Edits to a nanobody against a bacterial YbjN domain-containing protein

The target is a YbjN domain-containing protein from bacteria.

Target sequence: MSEKKQTDIELIISYLKHLNIDDQETQKAPNIWVVRQNDADIYIIVAGGFVILQSKIMDVPKANTPTLYRKILELNDNIQESLGAAFGVNKNNEVILKMLRPTKTLSLNDFTYYLTSIAYVADKQIKALKTRFAS

Starting nanobody, numbered sequentially along the chain: EVQLVESGGGLVQTGDSLRLSCAASGSIPGIYAMAWFRQAPGKQRELVARVYLGNSTKYADFAKVRFTISRDTAKQTVYLQMSSLRPEDTAVYYCAVRLGDDSYWGQGTQVTVSS

Folding the sequences together gives this model.
Amino acid sequence: MSEKKQTDIELIISYLKHLNIDDQETQKAPNIWVVRQNDADIYIIVAGGFVILQSKIMDVPKANTPTLYRKILELNDNIQESLGAAFGVNKNNEVILKMLRPTKTLSLNDFTYYLTSIAYVADKQIKALKTRFAS
Amino acid sequence: EVQLVESGGGLVQTGDSLRLSCAASGSIPGIYAMAWFRQAPGKQRELVARVYLGNSTKYADFAKVRFTISRDTAKQTVYLQMSSLRPEDTAVYYCAVRLGDDSYWGQGTQVTVSS
Repeated sequence: MSEKKQTDIELIISYLKHLNIDDQETQKAPNIWVVRQNDADIYIIVAGGFVILQSKIMDVPKANTPTLYRKILELNDNIQESLGAAFGVNKNNEVILKMLRPTKTLSLNDFTYYLTSIAYVADKQIKALKTRFAS
Repeated sequence: EVQLVESGGGLVQTGDSLRLSCAASGSIPGIYAMAWFRQAPGKQRELVARVYLGNSTKYADFAKVRFTISRDTAKQTVYLQMSSLRPEDTAVYYCAVRLGDDSYWGQGTQVTVSS
């Protein structure tokens, strides 16, 4: 583990503590934490001088797939709905919401804003997209 | 700008339950903690309960058994479920949120518990 990666891990731990998030209970690997917020699990991943915030929204269903893909593209285009995160589909056919930011200038206020933003978007869209597309 | 609207207060009797709601208008991300405080006549404002992102909570001792705080992140709303109400719970209940280094407060909702 590089000194930069260890420094970034310590930065994230200090920020989680300020937010009253138990860094030990949420830690799943040396560089990974999972914060549960309502229906959303928000992964916080330190790698390569970046923090990655991500959440699984839903599995891609077997039906209505073009309509779902159109909807997630529309959400990406609407800044008020995506708040700087991006929806995508991963290799496991899961709809994932992701945000990536450099750690070099990452303040507590920035981290708080990014984490609360992705938690809000993920919780909202887990409920909305599952209601509309899960069958 | 965050605006907070409390609701659900009122006059109830000893032993009753009451559910307070507080919605943050403006759909502003950055709210990492939401809380209820109360202020009885002639007393200082005191924390009742707080809920943080990730669902950790803090309760005042008087609230630990009888009150439950929860939040709906998608609606930016915090709830306080109050059970087994007593006359000493009579107070104005205030919603508060933390956004970065700032705190924002609602105007309060009156809860009155008669004997």

Every structure and every outcome described here was computed by a structure prediction model, and none has been confirmed by experiment.

The first mutant combined Y32F in CDR1 with D101S in CDR3. Together they are computed to be strongly unfavorable, so the starting design remained the baseline. Tyr32 of the binder had packed against Leu19 and Thr112 of the target, while Asp101 made only slight contact with the target's Asn109. With both edits in place, the model no longer gave a dependable placement of the binder. Phenylalanine keeps the ring but drops the hydroxyl, so a polar group at position 32 may matter, though the pairing leaves this open.

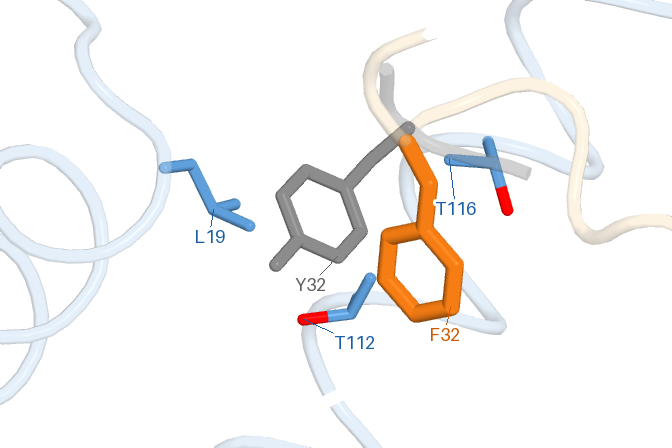
Close-up of Y32F laid onto the earlier design's pose, with the old side chain in gray, the new one in orange and the target's Leu19, Thr112 and Thr116 in blue. The close-ups each come from a single predicted structure, whose polar contacts are dashed; the discussion ignores those that don't recur across predictions.

The next mutant paired I31K in CDR1 with L53T in CDR2. It is predicted to bind far worse than the baseline. Ile31 had only grazed the target's Thr116, but Leu53 had packed on the target's Gln37 and Leu115, and the model could not place the double mutant reliably. Threonine is shorter and more polar than leucine, which probably makes it a poorer partner for Leu115.

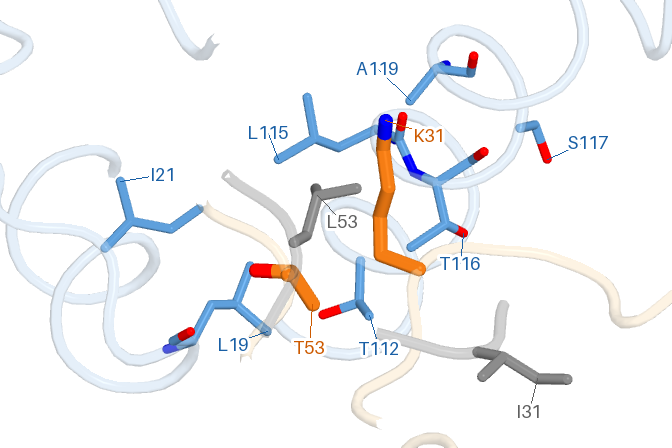
Close-up of I31K and L53T laid onto the earlier design's pose, with the target's Leu19, Ile21, Thr112, Leu115, Thr116, Ser117 and Ala119.

G30V in CDR1 then came together with Y52L in CDR2. Predicted binding is greatly reduced. In the baseline, the backbone of Gly30 hydrogen-bonded to the target's Thr116, and the ring of Tyr52 lay against the target's Asn20. Neither contact could be confirmed in the mutant, whose pose was uncertain. Leucine has no aromatic ring to offer Asn20, which may be part of the cost.

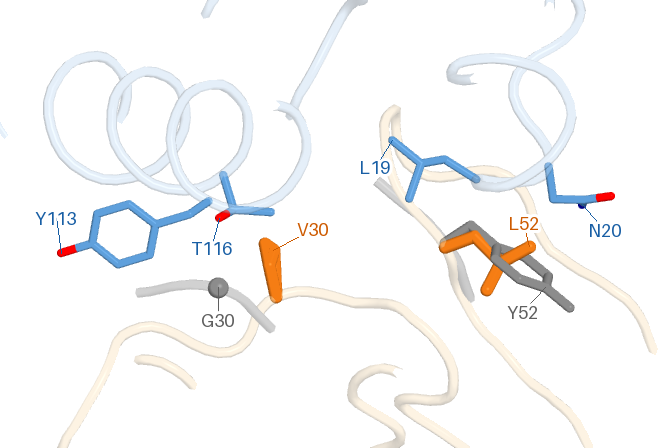
Close-up of G30V and Y52L laid onto the earlier design's pose, with the target's Leu19, Asn20, Tyr113 and Thr116.

Gly30 changed again in the following mutant, G30T, alongside G100T in CDR3. The pair is expected to hurt binding badly. Gly100 had touched the target's Asn109 only lightly, so the more substantial contact at stake was the backbone hydrogen bond from Gly30 to Thr116. Threonine, like valine, adds a branched side chain where glycine has none, and there may be little room for it. Again the model offered no trustworthy pose.

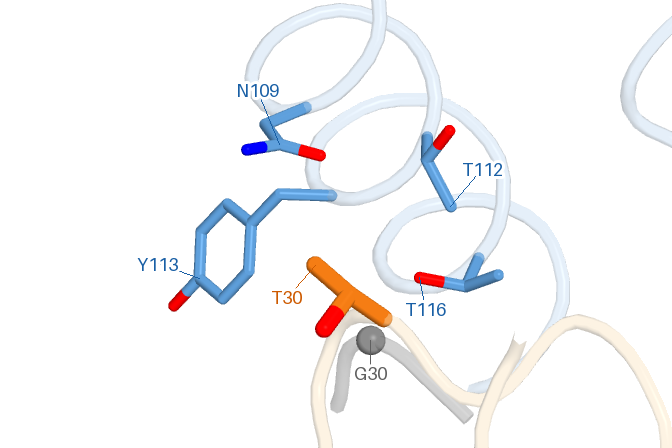
Close-up of G30T laid onto the earlier design's pose, with the target's Asn109, Thr112, Tyr113 and Thr116.

Two neighbors in CDR2 were edited next, G54S and N55Q. This mutant is computed to be strongly unfavorable against the same baseline. Gly54 had used its backbone to hydrogen-bond to the target's Gln37, and Asn55 had brushed past Arg36, Gln37 and Asn38. The arrangement was lost to confident prediction once both were changed. Even serine is larger than glycine, so the tight approach of the backbone at 54 may not tolerate a side chain.

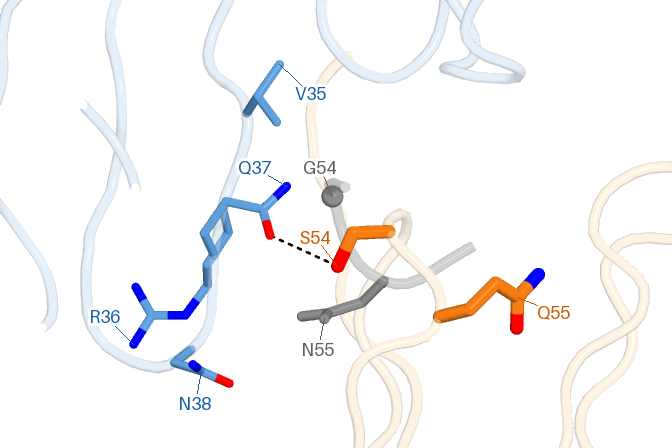
Close-up of G54S and N55Q, with the target's Val35, Arg36, Gln37 and Asn38.

The next mutant joined N55S in CDR2 to G100Y in CDR3. Predicted binding is improved, and both edits were carried into a new baseline. Ser55 kept the same light contacts with the target's Arg36, Gln37 and Asn38 that Asn55 had made. Tyr100, by contrast, packed on the target's Asn109 and Thr112, where glycine had scarcely reached. Some contacts were given up: Pro29 no longer packed on the target's Leu83, and Ser56 lost its bond to the side chain of Asn20 while keeping the one to that residue's backbone. The added aromatic surface at 100 is a likely source of the gain, but the two edits were not separated.

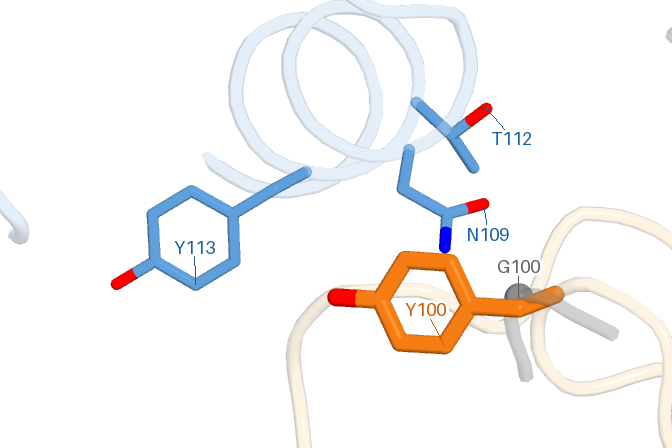
Close-up of G100Y, with the target's Asn109, Thr112 and Tyr113.

On this new baseline, P29L in CDR1 was combined with S55I in CDR2. The mutant is predicted to bind far worse. Pro29 had been packing on the target's Tyr113, and Ser55 sat lightly beside Arg36, Gln37 and Asn38. No reliable pose emerged for the replacements. Isoleucine is bulkier than serine and cannot hydrogen-bond through its side chain, a doubtful match for three polar target residues.

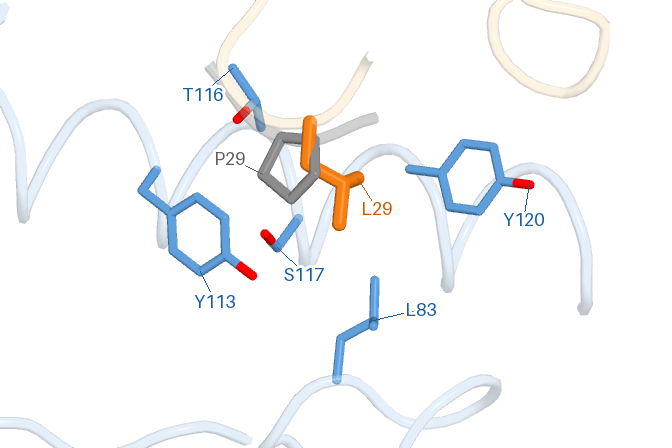
Close-up of P29L, with the target's Leu83, Tyr113, Thr116, Ser117 and Tyr120.

L53N in CDR2 and D101N in CDR3 were made together next. They are expected to hurt binding severely. Leu53 had packed on the target's Gln37 and Leu115, and Asp101 now had a faint contact with the target's His18. The model gave no settled interface for the mutant. Asparagine is polar where leucine was hydrophobic, so it probably suits Leu115 poorly, much as threonine seemed to.

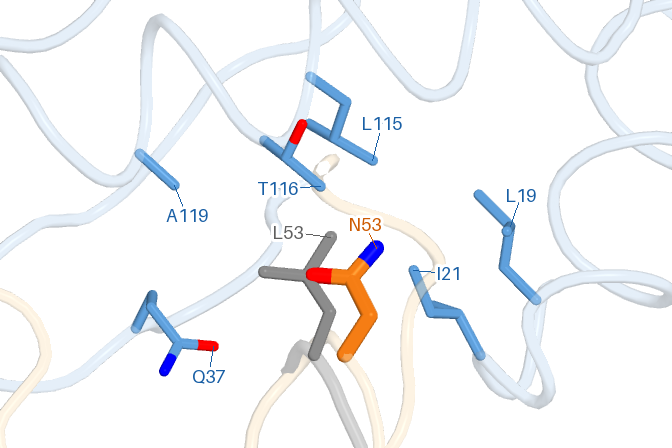
Close-up of L53N laid onto the earlier design's pose, with the target's Leu19, Ile21, Gln37, Leu115, Thr116 and Ala119.

Another CDR2 pair followed, L53Y with G54Q. Predicted binding is again greatly reduced. The edits put at risk the packing of Leu53 on Gln37 and Leu115, and the bond from the Gly54 backbone to Gln37, all of them on the target's side of one small patch. Both new side chains are larger than the old ones, and crowding is a reasonable guess, though no confident structure shows it.

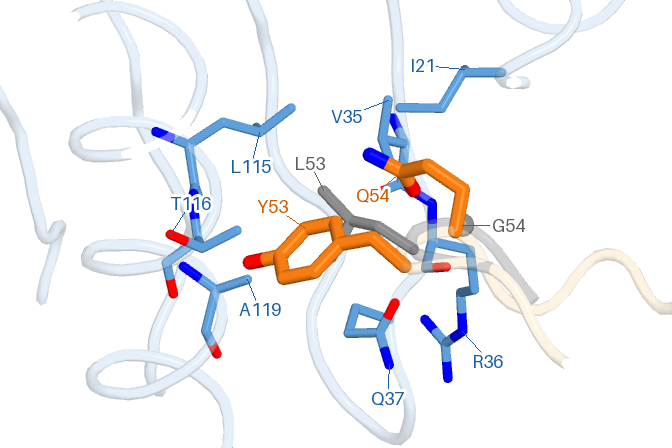
Close-up of L53Y and G54Q laid onto the earlier design's pose, with the target's Ile21, Val35, Arg36, Gln37, Leu115, Thr116 and Ala119.

L53F was then tried with Y100G, which put glycine back at position 100. Against the baseline this is computed to be strongly unfavorable. Tyr100 had been packing on the target's Asn109 and Thr112, and glycine has no side chain with which to do so. That loss may account for much of the result, but the phenylalanine at 53 changed at the same time and the pose was unreliable.

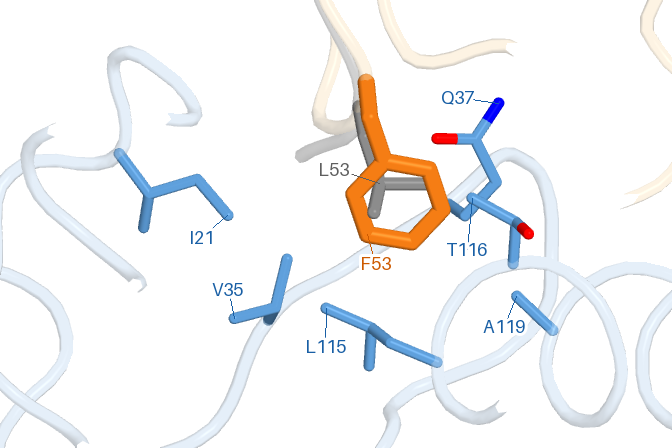
Close-up of L53F, with the target's Ile21, Val35, Gln37, Leu115, Thr116 and Ala119.

The following mutant carried I31F in CDR1 and Y100F in CDR3. It is predicted to bind much worse than the baseline. Ile31 had barely met the target's Thr116, whereas Tyr100 packed on Asn109 and Thr112. Phenylalanine retains the ring at 100 but not the hydroxyl, which hints that the polar end of tyrosine is useful beside these polar target residues. Without a dependable pose, the blame cannot be divided.

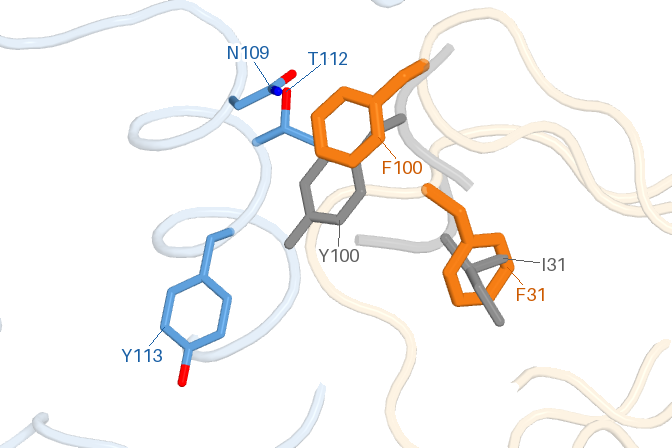
Close-up of I31F and Y100F laid onto the earlier design's pose, with the target's Asn109, Thr112 and Tyr113.

Y52T and S55Q, both in CDR2, were introduced next. The combination is expected to be badly detrimental. Tyr52 had packed on the target's Asn20, and Ser55 had lightly touched Arg36, Gln37 and Asn38. The mutant's interface could not be modelled with confidence. Threonine, like leucine earlier, lacks the broad aromatic face that tyrosine lays against Asn20.

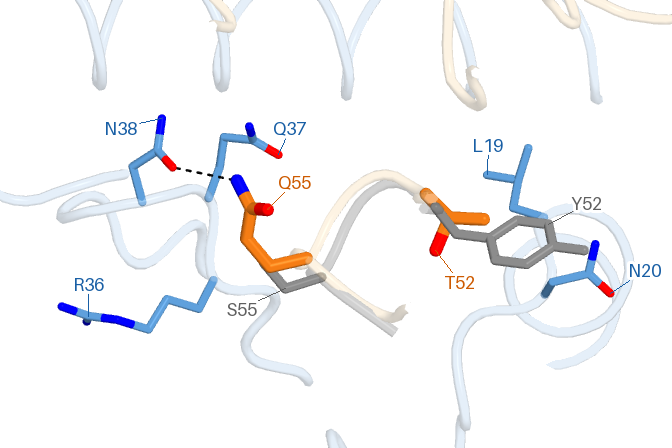
Close-up of Y52T and S55Q, with the target's Leu19, Asn20, Arg36, Gln37 and Asn38.

The next mutant held L53M and S56N, also in CDR2. It is predicted to bind better, and both edits joined the baseline. Met53 kept the packing on the target's Gln37 and Leu115 and extended it to Ile21 and Thr116. Asn56 preserved the side-chain hydrogen bond to the backbone of Asn20 that Ser56 had made. The framework residue Thr73 stopped packing on Gln37. Methionine is hydrophobic, long and flexible, which plausibly lets it cover more of this patch, although S56N may have contributed too.

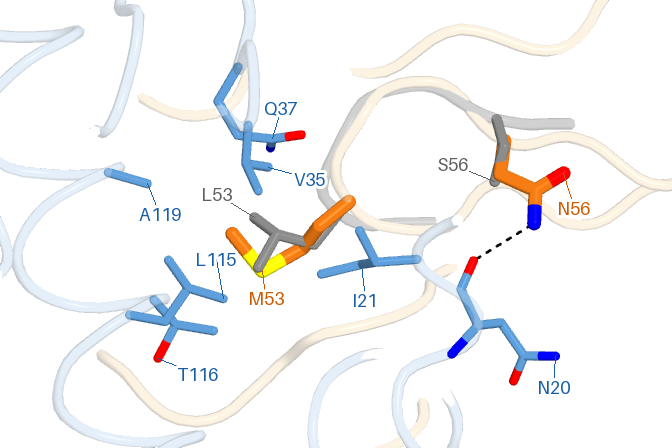
Close-up of L53M and S56N, with the target's Asn20, Ile21, Val35, Gln37, Leu115, Thr116 and Ala119.

Against that baseline, Y32W in CDR1 was paired with Y100H in CDR3. Predicted binding is greatly reduced. Tyr32 had packed on the target's Leu19 and Thr112, and Tyr100 on Asn109, Thr112 and now Tyr113. The model was unsure where the mutant would sit. Histidine has a smaller ring than tyrosine and would likely cover less of the target at position 100.

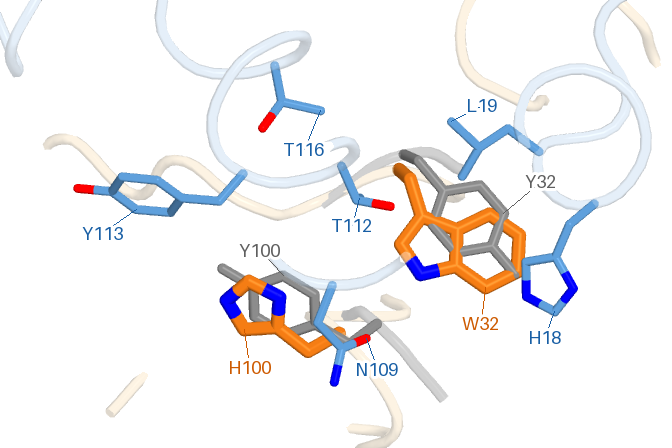
Close-up of Y32W and Y100H, with the target's His18, Leu19, Asn109, Thr112, Tyr113 and Thr116.

Y32V was next, together with D101Y in CDR3. This mutant is computed to be strongly unfavorable. The edits replaced a tyrosine packed on the target's Leu19 and Thr112 and an aspartate just touching His18, and the result had no trustworthy pose. Valine, like phenylalanine, has no polar group in its side chain, which again may count against it at position 32.

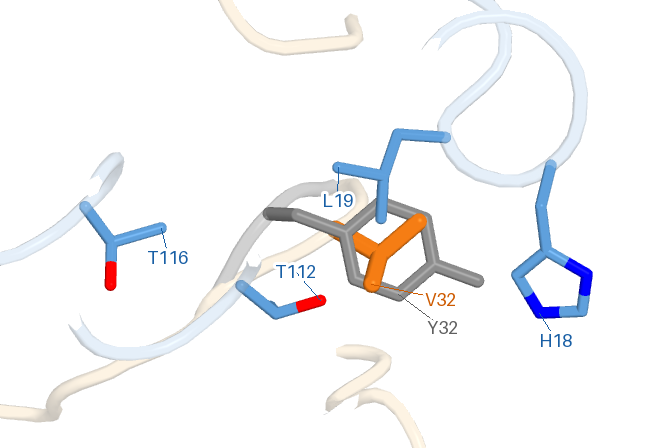
Close-up of Y32V laid onto the earlier design's pose, with the target's His18, Leu19, Thr112 and Thr116.

Position 32 changed once more in the mutant Y32D with S103T, the latter in CDR3. Predicted binding is improved, and the two edits were added to the baseline. Asp32 still packed on the target's Leu19 but lost Thr112, and residue 103 had no steady target contact before or after. The direct contacts therefore do not explain the gain. Elsewhere, the Gly54 backbone gained a hydrogen bond to the backbone of the target's Arg36, Thr73 packed on Ala119, and Arg98 hydrogen-bonded to Asn20. These may be where the benefit arose.

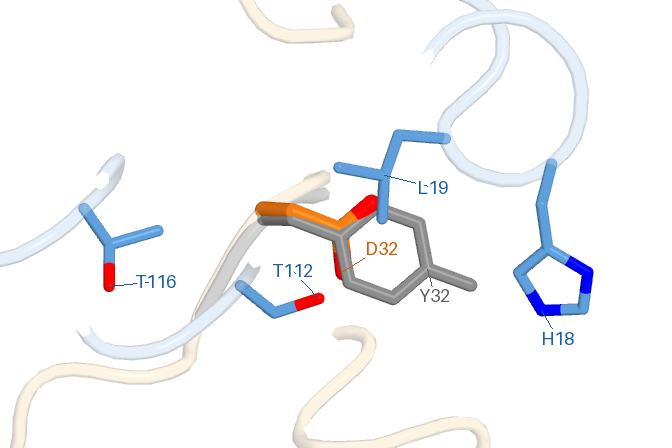
Close-up of Y32D, with the target's His18, Leu19, Thr112 and Thr116.

Y52F in CDR2 was then combined with D101N in CDR3. The pair is expected to hurt binding severely. Phe52 still packed on the target's Asn20, just as Tyr52 had. Asp101, which in this baseline both hydrogen-bonded to and packed on the target's His18, became an asparagine with no steady contact. Histidine can carry a positive charge, so losing the negative charge of aspartate is a plausible cause, though the missing hydroxyl at 52 cannot be excluded.

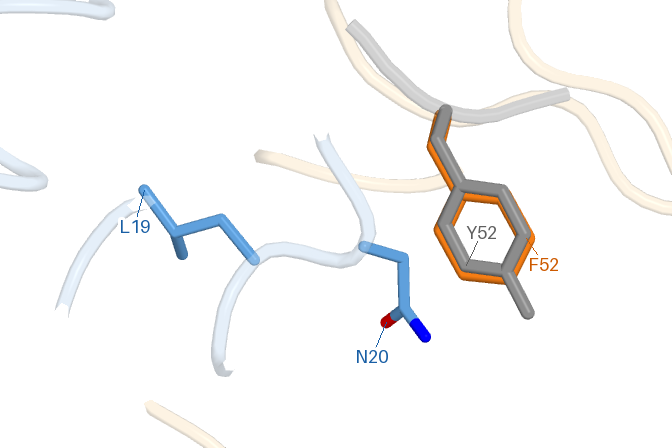
Close-up of Y52F, with the target's Leu19 and Asn20.

I31R in CDR1 and G54Y in CDR2 were made together against the same baseline. The mutant is predicted to bind far worse. Ile31 had only a slight contact with the target's Thr116, while the Gly54 backbone was bonded to both Arg36 and Gln37. Tyrosine places a large side chain where there had been none, and it probably interferes with that close approach, but no confident pose was available to show how.

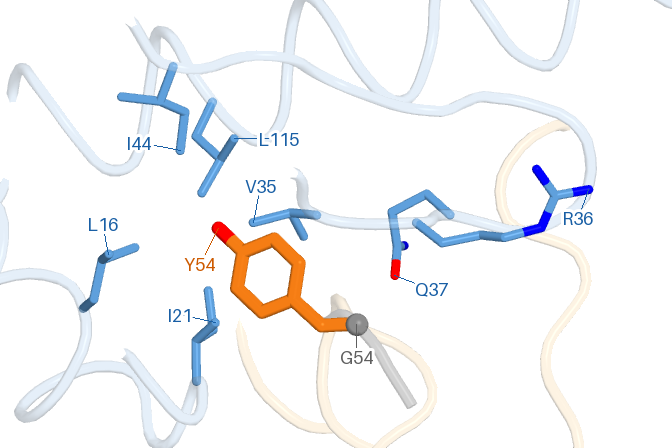
Close-up of G54Y laid onto the earlier design's pose, with the target's Leu16, Ile21, Val35, Arg36, Gln37, Ile44 and Leu115.

The best design was therefore the one carrying N55S, G100Y, L53M, S56N, Y32D and S103T, and it is predicted to bind far better than the starting nanobody.

Best design: EVQLVESGGGLVQTGDSLRLSCAASGSIPGIDAMAWFRQAPGKQRELVARVYMGSNTKYADFAKVRFTISRDTAKQTVYLQMSSLRPEDTAVYYCAVRLYDDTYWGQGTQVTVSS

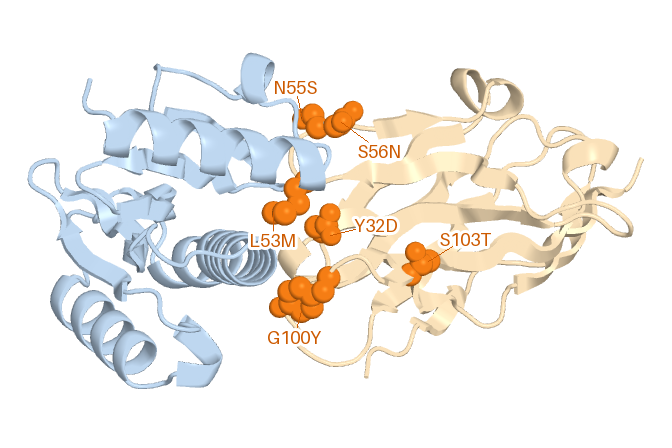
The whole final complex, with the target in pale blue, the binder in pale orange and the side chains that differ from the start as orange spheres.

Taken together, the predictions favor a binder that meets this target mainly through CDR2, with support from CDR1, CDR3 and the framework. Position 53 needs a long, flexible hydrophobic side chain against the target's Ile21, Gln37, Leu115 and Thr116; methionine did well, while the polar or ring-bearing replacements all came in losing pairs. Positions 30 and 54 are best left as glycine, since their backbones bond to the target and every side chain tried there accompanied a large predicted loss. Tyrosine is favored at 52, against Asn20, and at 100, against Asn109, Thr112 and Tyr113, where the ring and hydroxyl together seem to matter. A small polar residue suits 55, and asparagine at 56 keeps the bond to the backbone of Asn20.

Aspartate is favored at 101, beside His18, because serine, asparagine and tyrosine all appeared in losing mutants. Aspartate at 32 also did well, though its contacts do not say why. Pro29 and Ile31 are safer unchanged. In the framework, Asp72 formed a modelled salt bridge with the target's Lys127, and Arg71, Thr73, Ala74 and Gln76 added further contacts; none of these was tested by an edit, so keeping them is simply prudent. What to avoid is bulk at the glycines, polar or rigid aromatic groups at 53, and loss of the negative charge at 101. Because edits always came in pairs, each of these lessons is a lead to be tested singly.